# Redesigning a nanobody against a T9SS sorting domain

The target is a T9SS type A sorting domain-containing protein from an Ignavibacteria bacterium, possibly one domain of it. The binder is a nanobody.

Target sequence: MSIFPNPAKDLCVIRSTDGTEITSIQVYSSIGTLVLSQTPNGSEAQLDTSTLPAGVYHLSVIGPVIGHTSSRICVTP

Starting nanobody: QVQLQESGGGLVQAGGSLRLSCAASGRTFSVYAYGWFRQAPGKEREFVAAVTWRIGITYYADSVKGRFTISRDNAKNTVFLQMNSLKPEDTAVYYCAGKQKNFNYNEEEYYDYWGKGTQVTVSS

Folding the sequences together gives this model.
Amino acid sequence: MSIFPNPAKDLCVIRSTDGTEITSIQVYSSIGTLVLSQTPNGSEAQLDTSTLPAGVYHLSVIGPVIGHTSSRICVTP
Amino acid sequence: QVQLQESGGGLVQAGGSLRLSCAASGRTFSVYAYGWFRQAPGKEREFVAAVTWRIGITYYADSVKGRFTISRDNAKNTVFLQMNSLKPEDTAVYYCAGKQKNFNYNEEEYYDYWGKGTQVTVSS
Repeated sequence: MSIFPNPAKDLCVIRSTDGTEITSIQVYSSIGTLVLSQTPNGSEAQLDTSTLPAGVYHLSVIGPVIGHTSSRICVTP
Repeated sequence: QVQLQESGGGLVQAGGSLRLSCAASGRTFSVYAYGWFRQAPGKEREFVAAVTWRIGITYYADSVKGRFTISRDNAKNTVFLQMNSLKPEDTAVYYCAGKQKNFNYNEEEYYDYWGKGTQVTVSS
């Protein structure tokens, strides 16, 4: 799983490294609040992070092949 | 409260083009994204396209990719759907919708504001 740019300002792209399907993306704040979710259709998703306050977020990515993967993303002003 | 009004629907022959417009008014500053949905007779309403308001990230249903283009004019609070290479299968009532939160752009239950719809009919 590839996440770029990180840090993100307005846009963050999530790409399956083996090209397999992503079915769910969830982004949580540092205190555990769900702030963004998508049910994309394909191996790549574009996240509009422009309305998220600057900080560190927890990213959860789910797909039938990749399973459940987590990562951190930084959002800058 | 946000009000949405669609226009630009009509009758067109297959292979033709139409451009839909959706004018937003009211508390539009609270809207994260706008989308287009469509409902053919006897079918469930389905996602067509969405655009995020601030930076303009676009999303499309697979059935319309390459043929339809969603866009927005921030200054006029207006969303557009350019529909090219129209097929009879595209015949439906098209609804403009707006959402406050960055949740699931392709699911209608996450849209807070809806227009009344505009009819698009594509004849063979």

Residues are numbered sequentially along each chain, not by an antibody scheme. Structures and changes in binding alike are a computational model's predictions; none of them has been observed in an experiment.

The site on the target combines a greasy stretch, Leu34, Val35 and Leu36, with a polar one, Ser37, Gln38 and Thr39. Beside them lie Leu11, Gln46, Leu47 and Asp48, and the loop residues Asp10, Asn41, Ser50 and Thr51.

In the starting model, the nanobody's CDR3 covers the stretch from Leu34 to Thr39. Phe103 packs on the greasy part, while Asn102, Asn104 and Asn106 hydrogen-bond along the polar part and to Asp48. CDR2 covers the other side: Ile55 and Ile57 pack around Asp48, Tyr59 bonds to Gln38 and Gln46, and Arg54 reaches Ser50. Tyr32, in CDR1, touches Asp48 and Thr51.

Each candidate below is compared with the template, meaning the best design so far.

## 1. Positions 32, 102, 104 and 107

This candidate carries four replacements: lysine in place of Tyr32, histidine in place of Asn102, glycine in place of Asn104 and leucine in place of Glu107. Tyr32 bonds to the backbone of Asp48 and packs on Asp48 and Thr51. Asn102 packs on Leu36, pairs backbone to backbone with Ser37 and bonds to Asp48's backbone. Asn104 bonds to Ser37 and Gln38, and Glu107 only grazes Thr39.

The candidate ranks far worse, and the template stays. The model no longer places the nanobody reliably, so there are no new contacts to read. Glycine has no side chain to replace the hydrogen bonds of Asn104, which may contribute, but four changes at once leave the blame unassigned.

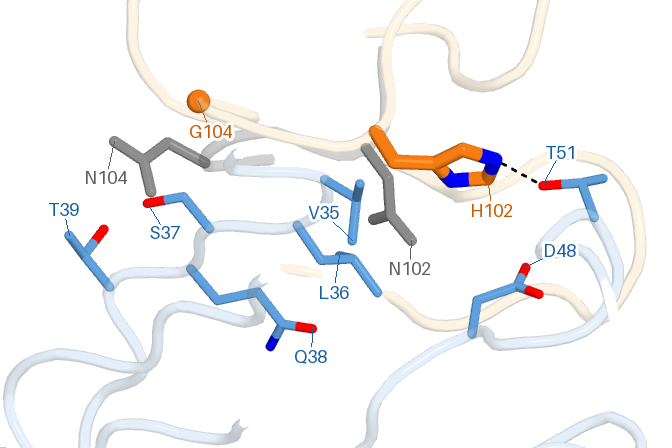
Histidine at 102 and glycine at 104 (orange) over the old side chains (gray), with target residues Val35, Leu36, Ser37, Gln38, Thr39, Asp48 and Thr51 in blue. In every panel, a dashed line is a polar contact in that particular model; a bond that most other predictions lack is treated as absent in the text.

## 2. Positions 104 and 106

Here glycine comes in place of Asn104 and threonine in place of Asn106. The side chain of Asn104 bonds to Ser37 and to the backbone of Gln38; that of Asn106 bonds to Thr39, both side chain and backbone.

The calculation strongly disfavors the pair, so the template is kept. No dependable binding arrangement emerges. Both replacements remove an amide side chain that was hydrogen-bonding to the target, a likely cause, though the pair doesn't show which loss matters more.

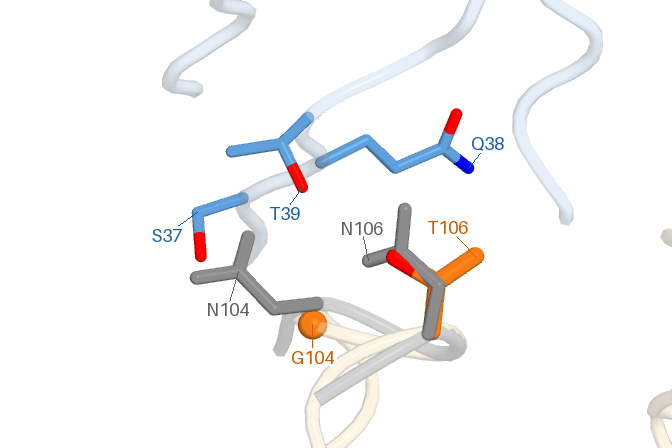
Glycine at 104 and threonine at 106, laid onto the earlier design's pose, near the target's Ser37, Gln38 and Thr39.

## 3. Position 106

A single replacement: serine in place of Asn106, the CDR3 residue with two hydrogen bonds to Thr39. Serine is also polar, but shorter.

This candidate is predicted to bind much more weakly, and the template is unchanged. The model loses confidence in how the two proteins meet. Serine can still hydrogen-bond, so polarity alone seems not to be enough here; its shorter reach is a plausible reason.

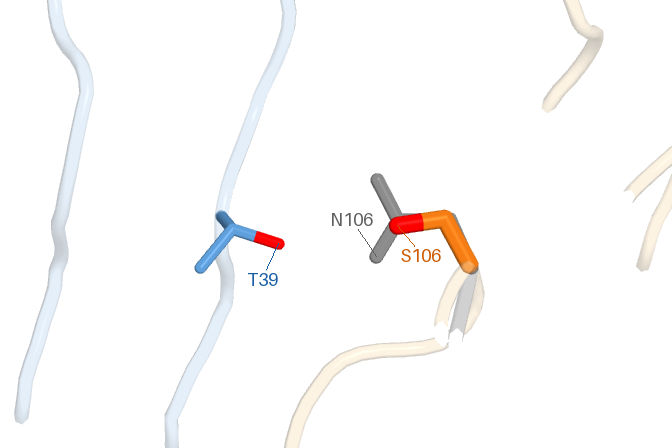
Serine at 106, laid onto the earlier design's pose, near the target's Thr39.

## 4. Positions 102 and 104

Serine comes in place of Asn102 and isoleucine in place of Asn104. The first of these asparagines touches Leu36, Ser37 and Asp48; the second bonds to Ser37 and Gln38.

Far worse is the verdict again, and the template carries on. The predicted complex is too uncertain to give contacts. Isoleucine's side chain cannot hydrogen-bond, which suits the polar Ser37 and Gln38 poorly, but serine at 102 may share the responsibility.

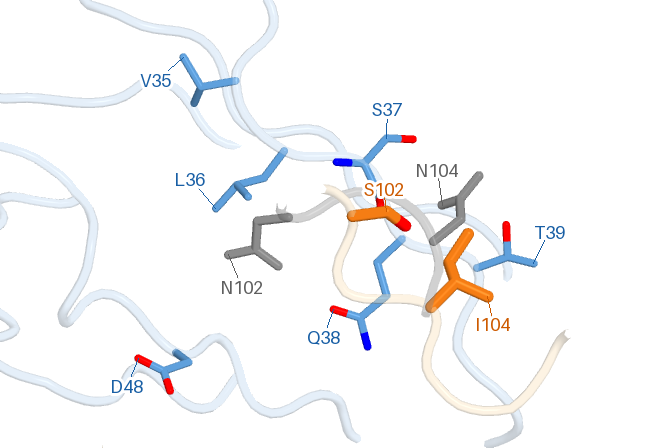
Isoleucine at 104 and serine at 102, near the target's Val35, Leu36, Ser37, Gln38, Thr39 and Asp48.

## 5. Position 106 again

Now glycine stands in place of Asn106, whose side chain bonds to Thr39.

The candidate ranks far worse, leaving the template as it was. Its placement on the target cannot be trusted. Glycine has no side chain with which to reach Thr39, and that probably explains the result, in line with the serine variant.

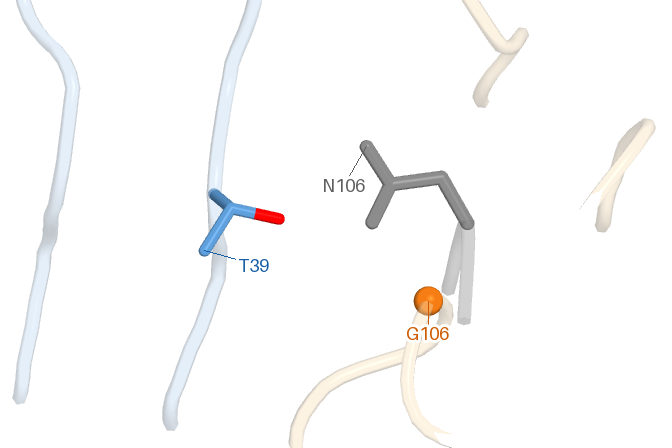
Glycine at 106, near the target's Thr39.

## 6. Position 55

Attention moves to CDR2, with asparagine in place of Ile55. The isoleucine packs on Asp10 and Asp48 of the target.

The calculation heavily disfavors this replacement, and the template remains. No settled interface is predicted. Asparagine is close to isoleucine in size but polar, so the loss of a greasy side chain is the likelier problem.

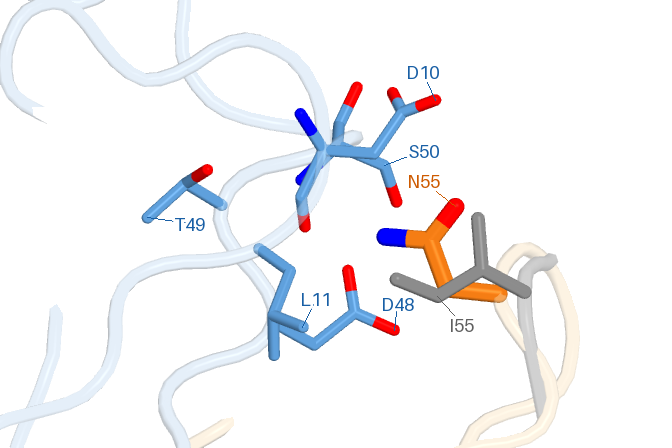
Asparagine at 55, laid onto the earlier design's pose, near the target's Asp10, Leu11, Asp48, Thr49 and Ser50.

## 7. Position 55 again

Serine takes the place of the same Ile55, which packs on Asp10 and Asp48.

It too is predicted to bind far more weakly, so the template holds. The model cannot settle on a way of docking. Serine is both smaller and more polar than isoleucine, so it probably cannot supply the same packing.

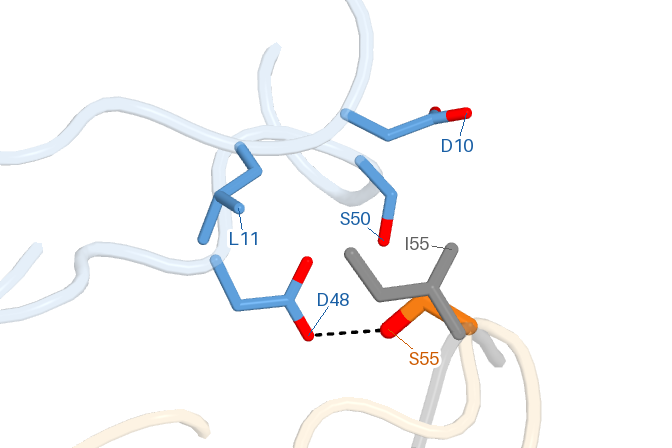
Serine at 55, near the target's Asp10, Leu11, Asp48 and Ser50.

## 8. Position 103

Asparagine comes in place of Phe103, the CDR3 residue that packs on Leu34, Val35 and Leu36.

This candidate ranks better and becomes the new template. Asn103 itself makes only slight contact with Ser37. Elsewhere, Tyr32 now bonds to Asp48's side chain rather than its backbone, Ile55 also packs on Ser50, and Thr58 gains a backbone hydrogen bond to Gln46, while Thr52 loses its contacts with Asp48. Giving up a greasy contact for almost nothing doesn't obviously explain a gain; the shifts elsewhere may matter, but the contacts don't settle it.

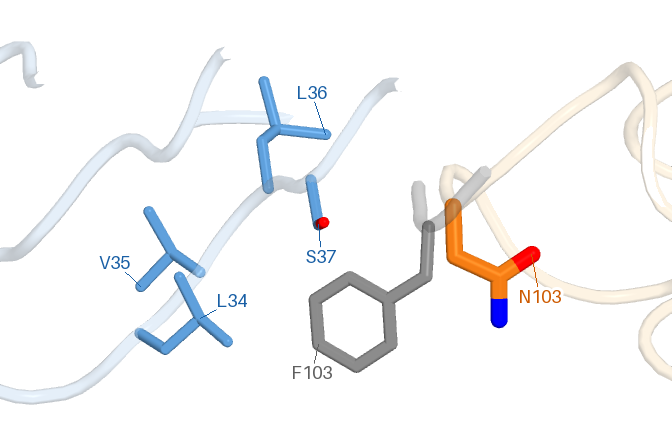
Asparagine at 103, near the target's Leu34, Val35, Leu36 and Ser37.

## 9. Positions 52 and 103

Serine replaces Thr52, and phenylalanine replaces Asn103, restoring the starting residue there. In the template, Thr52 makes only faint contact with Asp48, and Asn103 with Ser37.

The result ranks far worse, and the template with Asn103 stays. The model offers no reliable pose. This sequence is the starting design plus Ser52, and the starting design was placed well, so serine at 52 looks like the problem. It lacks threonine's methyl group, though so small a change hardly accounts for so large an effect.

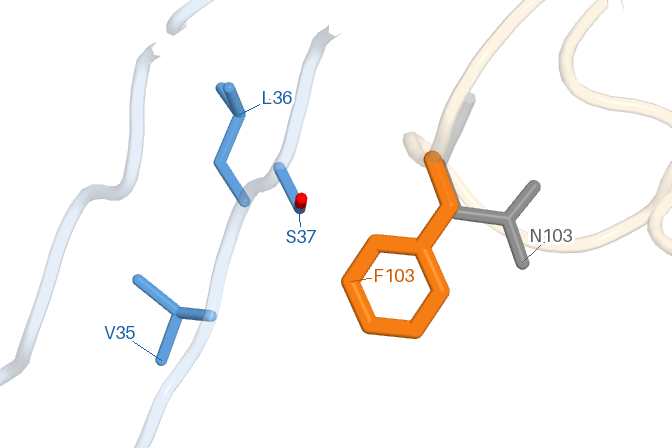
Phenylalanine at 103, near the target's Val35, Leu36 and Ser37.

## 10. Positions 32 and 103

Phenylalanine comes in place of Tyr32 and tyrosine in place of Asn103. Tyr32 bonds to Asp48 and packs on Asp48 and Thr51; Asn103 does little.

The pair is strongly favored by the calculation and becomes the template. Phe32 keeps the packing but not the hydrogen bond. Tyr103 packs on Leu34, Val35 and Leu36 and bonds to Leu34's backbone. Thr52 regains its contacts with Asp48, and Asn102 its backbone pairing with Ser37, while Asn102 loses a bond to Thr51 and Thr58 its bond to Gln46. Tyrosine's aromatic ring and hydroxyl suit a greasy patch with exposed backbone, a likely source of the gain, though the two replacements aren't separated.

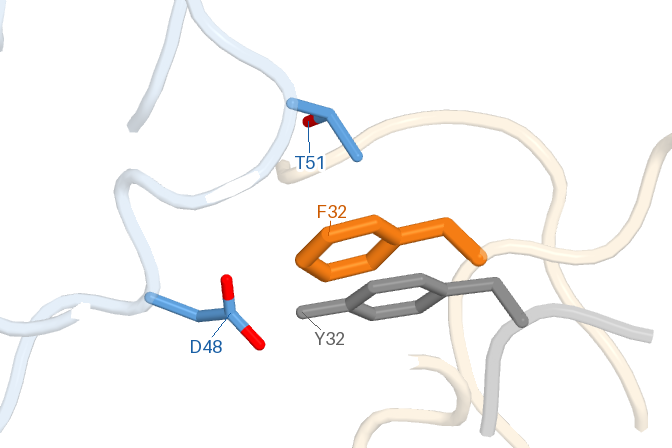
Phenylalanine at 32, near the target's Asp48 and Thr51.

## 11. Positions 52, 57, 102 and 103

Four replacements arrive together: arginine for Thr52, methionine for Ile57, leucine for Asn102 and leucine for Tyr103. Thr52 bonds to Asp48; Ile57 packs on Leu11, Gln46 and Asp48; Asn102 touches Leu36, Ser37 and Asp48; Tyr103 covers Leu34 to Leu36.

This candidate ranks far worse, and the template survives. The binding mode becomes unclear. Leucine at 102 and 103 removes side chains that hydrogen-bond to the target, which may hurt, but no single replacement can be held responsible.

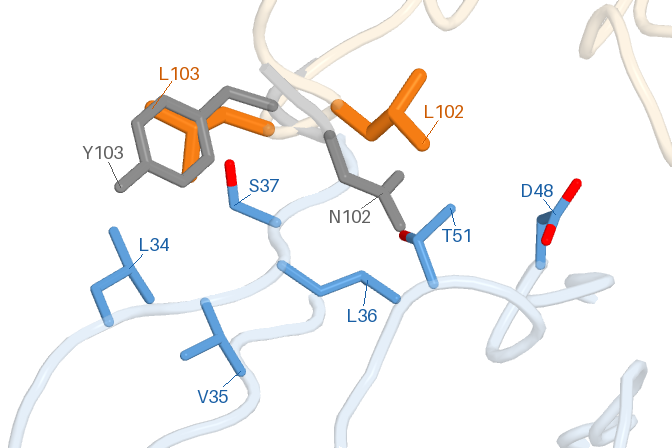
Leucine at 102 and 103, laid onto the earlier design's pose, near the target's Leu34, Val35, Leu36, Ser37, Asp48 and Thr51.

## 12. Positions 102 and 104

Glutamine comes in place of Asn102 and aspartate in place of Asn104. Asn102 packs on Leu36 and bonds to Ser37 and Asp48. Asn104 bonds to Ser37 and Gln38 and packs on both.

The pair is predicted to bind far more weakly, so the template is retained. The modelled complex falls below what can be trusted. Aspartate is about the size of asparagine but negatively charged and without the amide's NH group, which may spoil the bonding; the glutamine could also contribute.

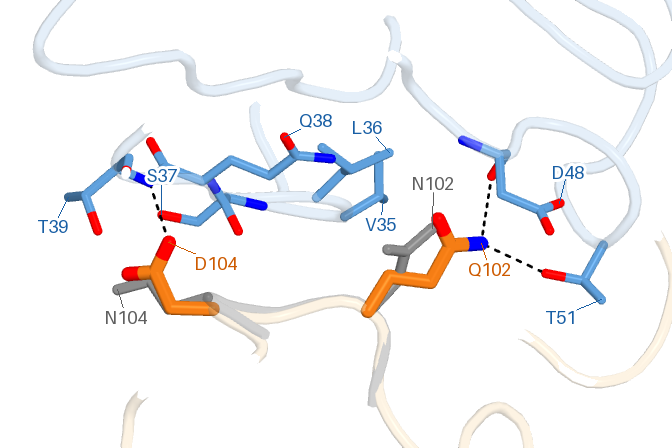
Glutamine at 102 and aspartate at 104, near the target's Val35, Leu36, Ser37, Gln38, Thr39, Asp48 and Thr51.

## 13. Position 54

Tyrosine replaces Arg54 in CDR2, a residue that only brushes Ser50 and Thr51 in the template.

Despite that light contact, the candidate ranks far worse, and the template stands. The model finds no convincing arrangement. Tyrosine lacks arginine's positive charge and is rigid and aromatic, but the slight contacts of Arg54 don't explain so large a drop.

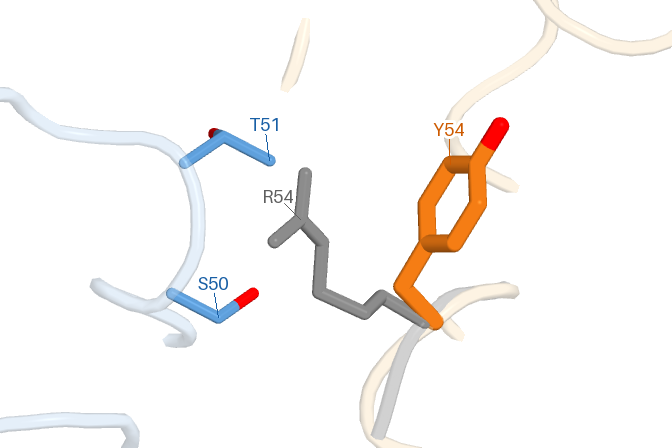
Tyrosine at 54, laid onto the earlier design's pose, near the target's Ser50 and Thr51.

## 14. Positions 54, 55, 59 and 106

Methionine replaces Arg54, leucine Ile55, aspartate Tyr59 and tyrosine Asn106. Arg54 brushes Ser50 and Thr51; Ile55 packs on Asp10, Asp48 and Ser50; Tyr59 bonds to Gln38 and to Gln46's backbone; Asn106 bonds to Thr39.

The calculation strongly disfavors the set, and the template goes on unchanged. Nothing in the predicted interface is firm enough to describe. Aspartate is too small to replace the ring of Tyr59, one plausible cause among four.

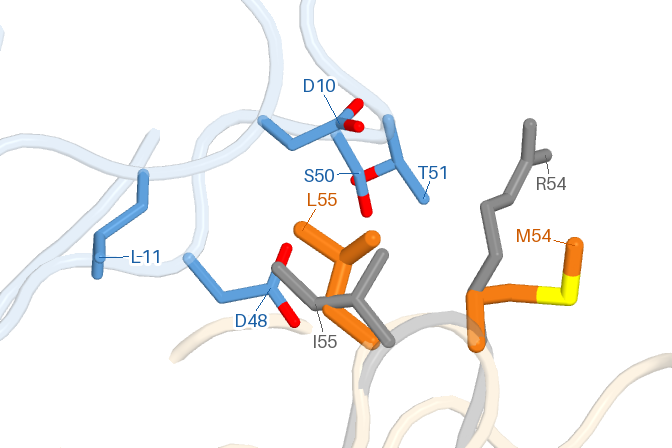
Leucine at 55 and methionine at 54, laid onto the earlier design's pose, near the target's Asp10, Leu11, Asp48, Ser50 and Thr51.

## 15. Positions 57, 101, 102 and 107

Leucine replaces Ile57, asparagine Lys101, glutamine Asn102 and histidine Glu107. Ile57 packs on Leu11, Gln46 and Asp48; Lys101 has no steady contact; Asn102 touches Leu36, Ser37 and Asp48; Glu107 bonds to Thr39.

The set ranks better and becomes the template. Leu57 keeps its predecessor's packing and adds Leu47. Gln102 still packs on Leu36 and pairs with Ser37, but bonds to Thr51 instead of Asp48's backbone. His107 keeps the bond to Thr39, Asn101 still touches nothing steadily, and Ile55 loses its packing on Ser50. The extra greasy contact at 57 may help, though the gain belongs to the group.

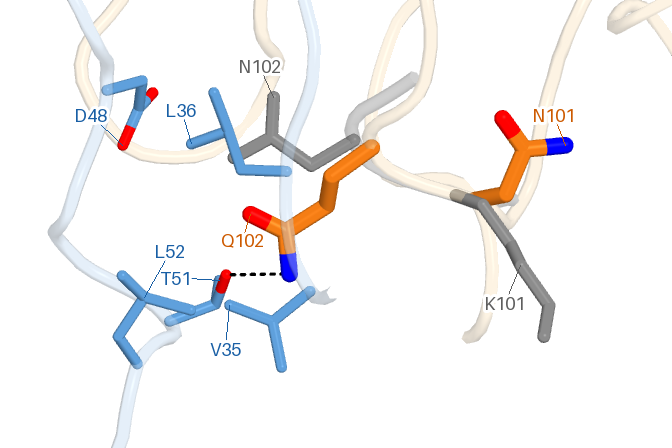
Glutamine at 102 and asparagine at 101, near the target's Val35, Leu36, Asp48, Thr51 and Leu52.

## 16. Position 103

Proline comes in place of Tyr103, which packs on Leu34, Val35 and Leu36 and bonds to Leu34's backbone.

It ranks far worse, and the template is kept. The predicted pose is no longer dependable. Proline has neither an aromatic ring nor a hydroxyl, so it probably cannot make up for tyrosine's contacts.

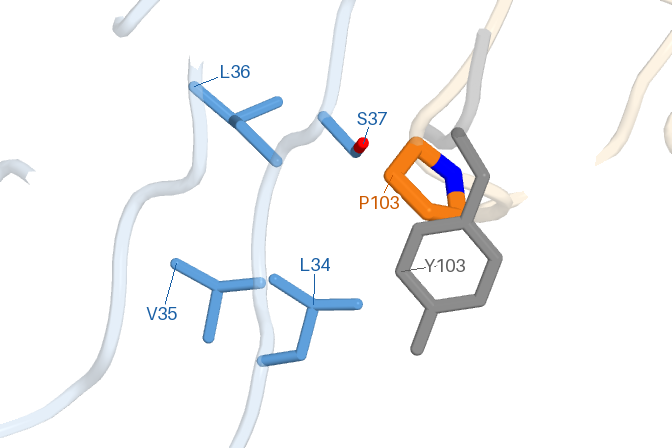
Proline at 103, near the target's Leu34, Val35, Leu36 and Ser37.

## 17. Position 103 again

Serine replaces the same Tyr103, with its packing on Leu34 to Leu36 and its bond to Leu34's backbone.

This candidate is predicted to bind far more weakly, and the template is not displaced. The model cannot place it with confidence. Serine keeps a hydroxyl but has no ring to cover the greasy patch, the likely weakness. Asn103 was accepted earlier, but in a different template with Tyr32.

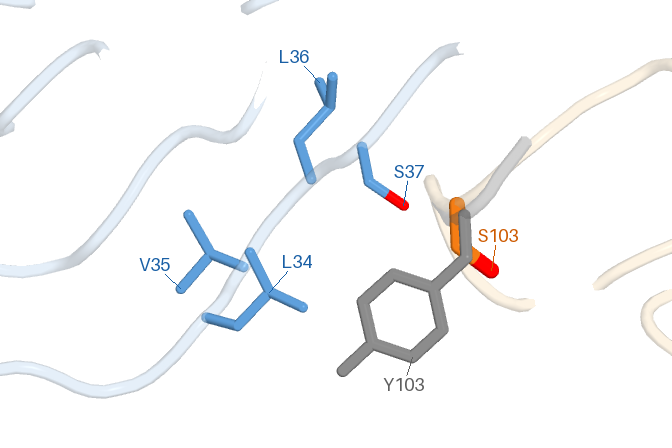
Serine at 103, near the target's Leu34, Val35, Leu36 and Ser37.

## The best design

The overall best is the candidate from section 15, predicted to bind far more tightly than the starting nanobody. It differs from it by Phe32, Leu57, Asn101, Gln102, Tyr103 and His107.

Final nanobody: QVQLQESGGGLVQAGGSLRLSCAASGRTFSVFAYGWFRQAPGKEREFVAAVTWRIGLTYYADSVKGRFTISRDNAKNTVFLQMNSLKPEDTAVYYCAGKQNQYNYNHEEYYDYWGKGTQVTVSS

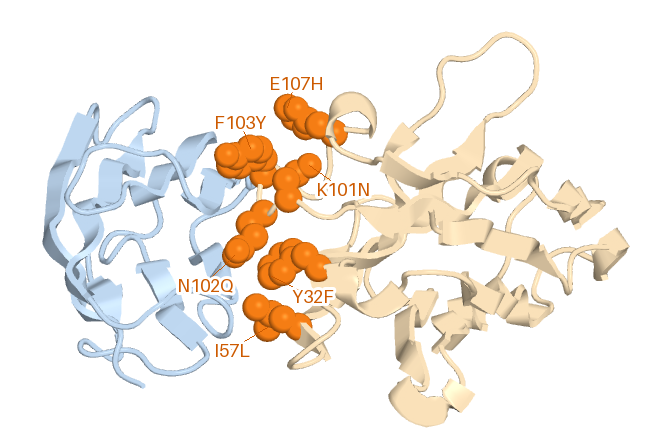
The whole final complex, with the target in pale blue, the binder in pale orange and the side chains that differ from the start as orange spheres.

## What this target wants from a binder

The predictions favor a CDR3 that matches the target's change from greasy to polar. At 103, facing Leu34, Val35 and Leu36, tyrosine is the best-supported choice, though it arrived together with Phe32. Proline and serine each fail there alone. Asparagine once ranked above phenylalanine, so a large ring isn't an absolute rule.

Facing Ser37, Gln38 and Thr39, asparagine is favored at 104 and 106. At 106 the evidence is direct: serine and glycine each fail alone. At 104, glycine, isoleucine and aspartate all fail, but always in company. Position 102 accepts asparagine or, within a successful group, glutamine. At 107, glutamate and histidine can both bond to Thr39.

Around Asp48, CDR2 needs a greasy side chain at 55, where isoleucine holds and asparagine and serine each fail. Leucine at 57 is compatible with the best result. Threonine at 52 is worth keeping, since serine appears harmful, and so is arginine at 54, where tyrosine fails for reasons the contacts don't reveal. Tyr59 has been changed only within a failed group, so its importance is likely but unproven. At 32, an aromatic ring on Asp48 and Thr51 works with or without a hydroxyl.

What to avoid, then, is polar replacements at 55, and shortened side chains at 106 or, in the current design, at 103.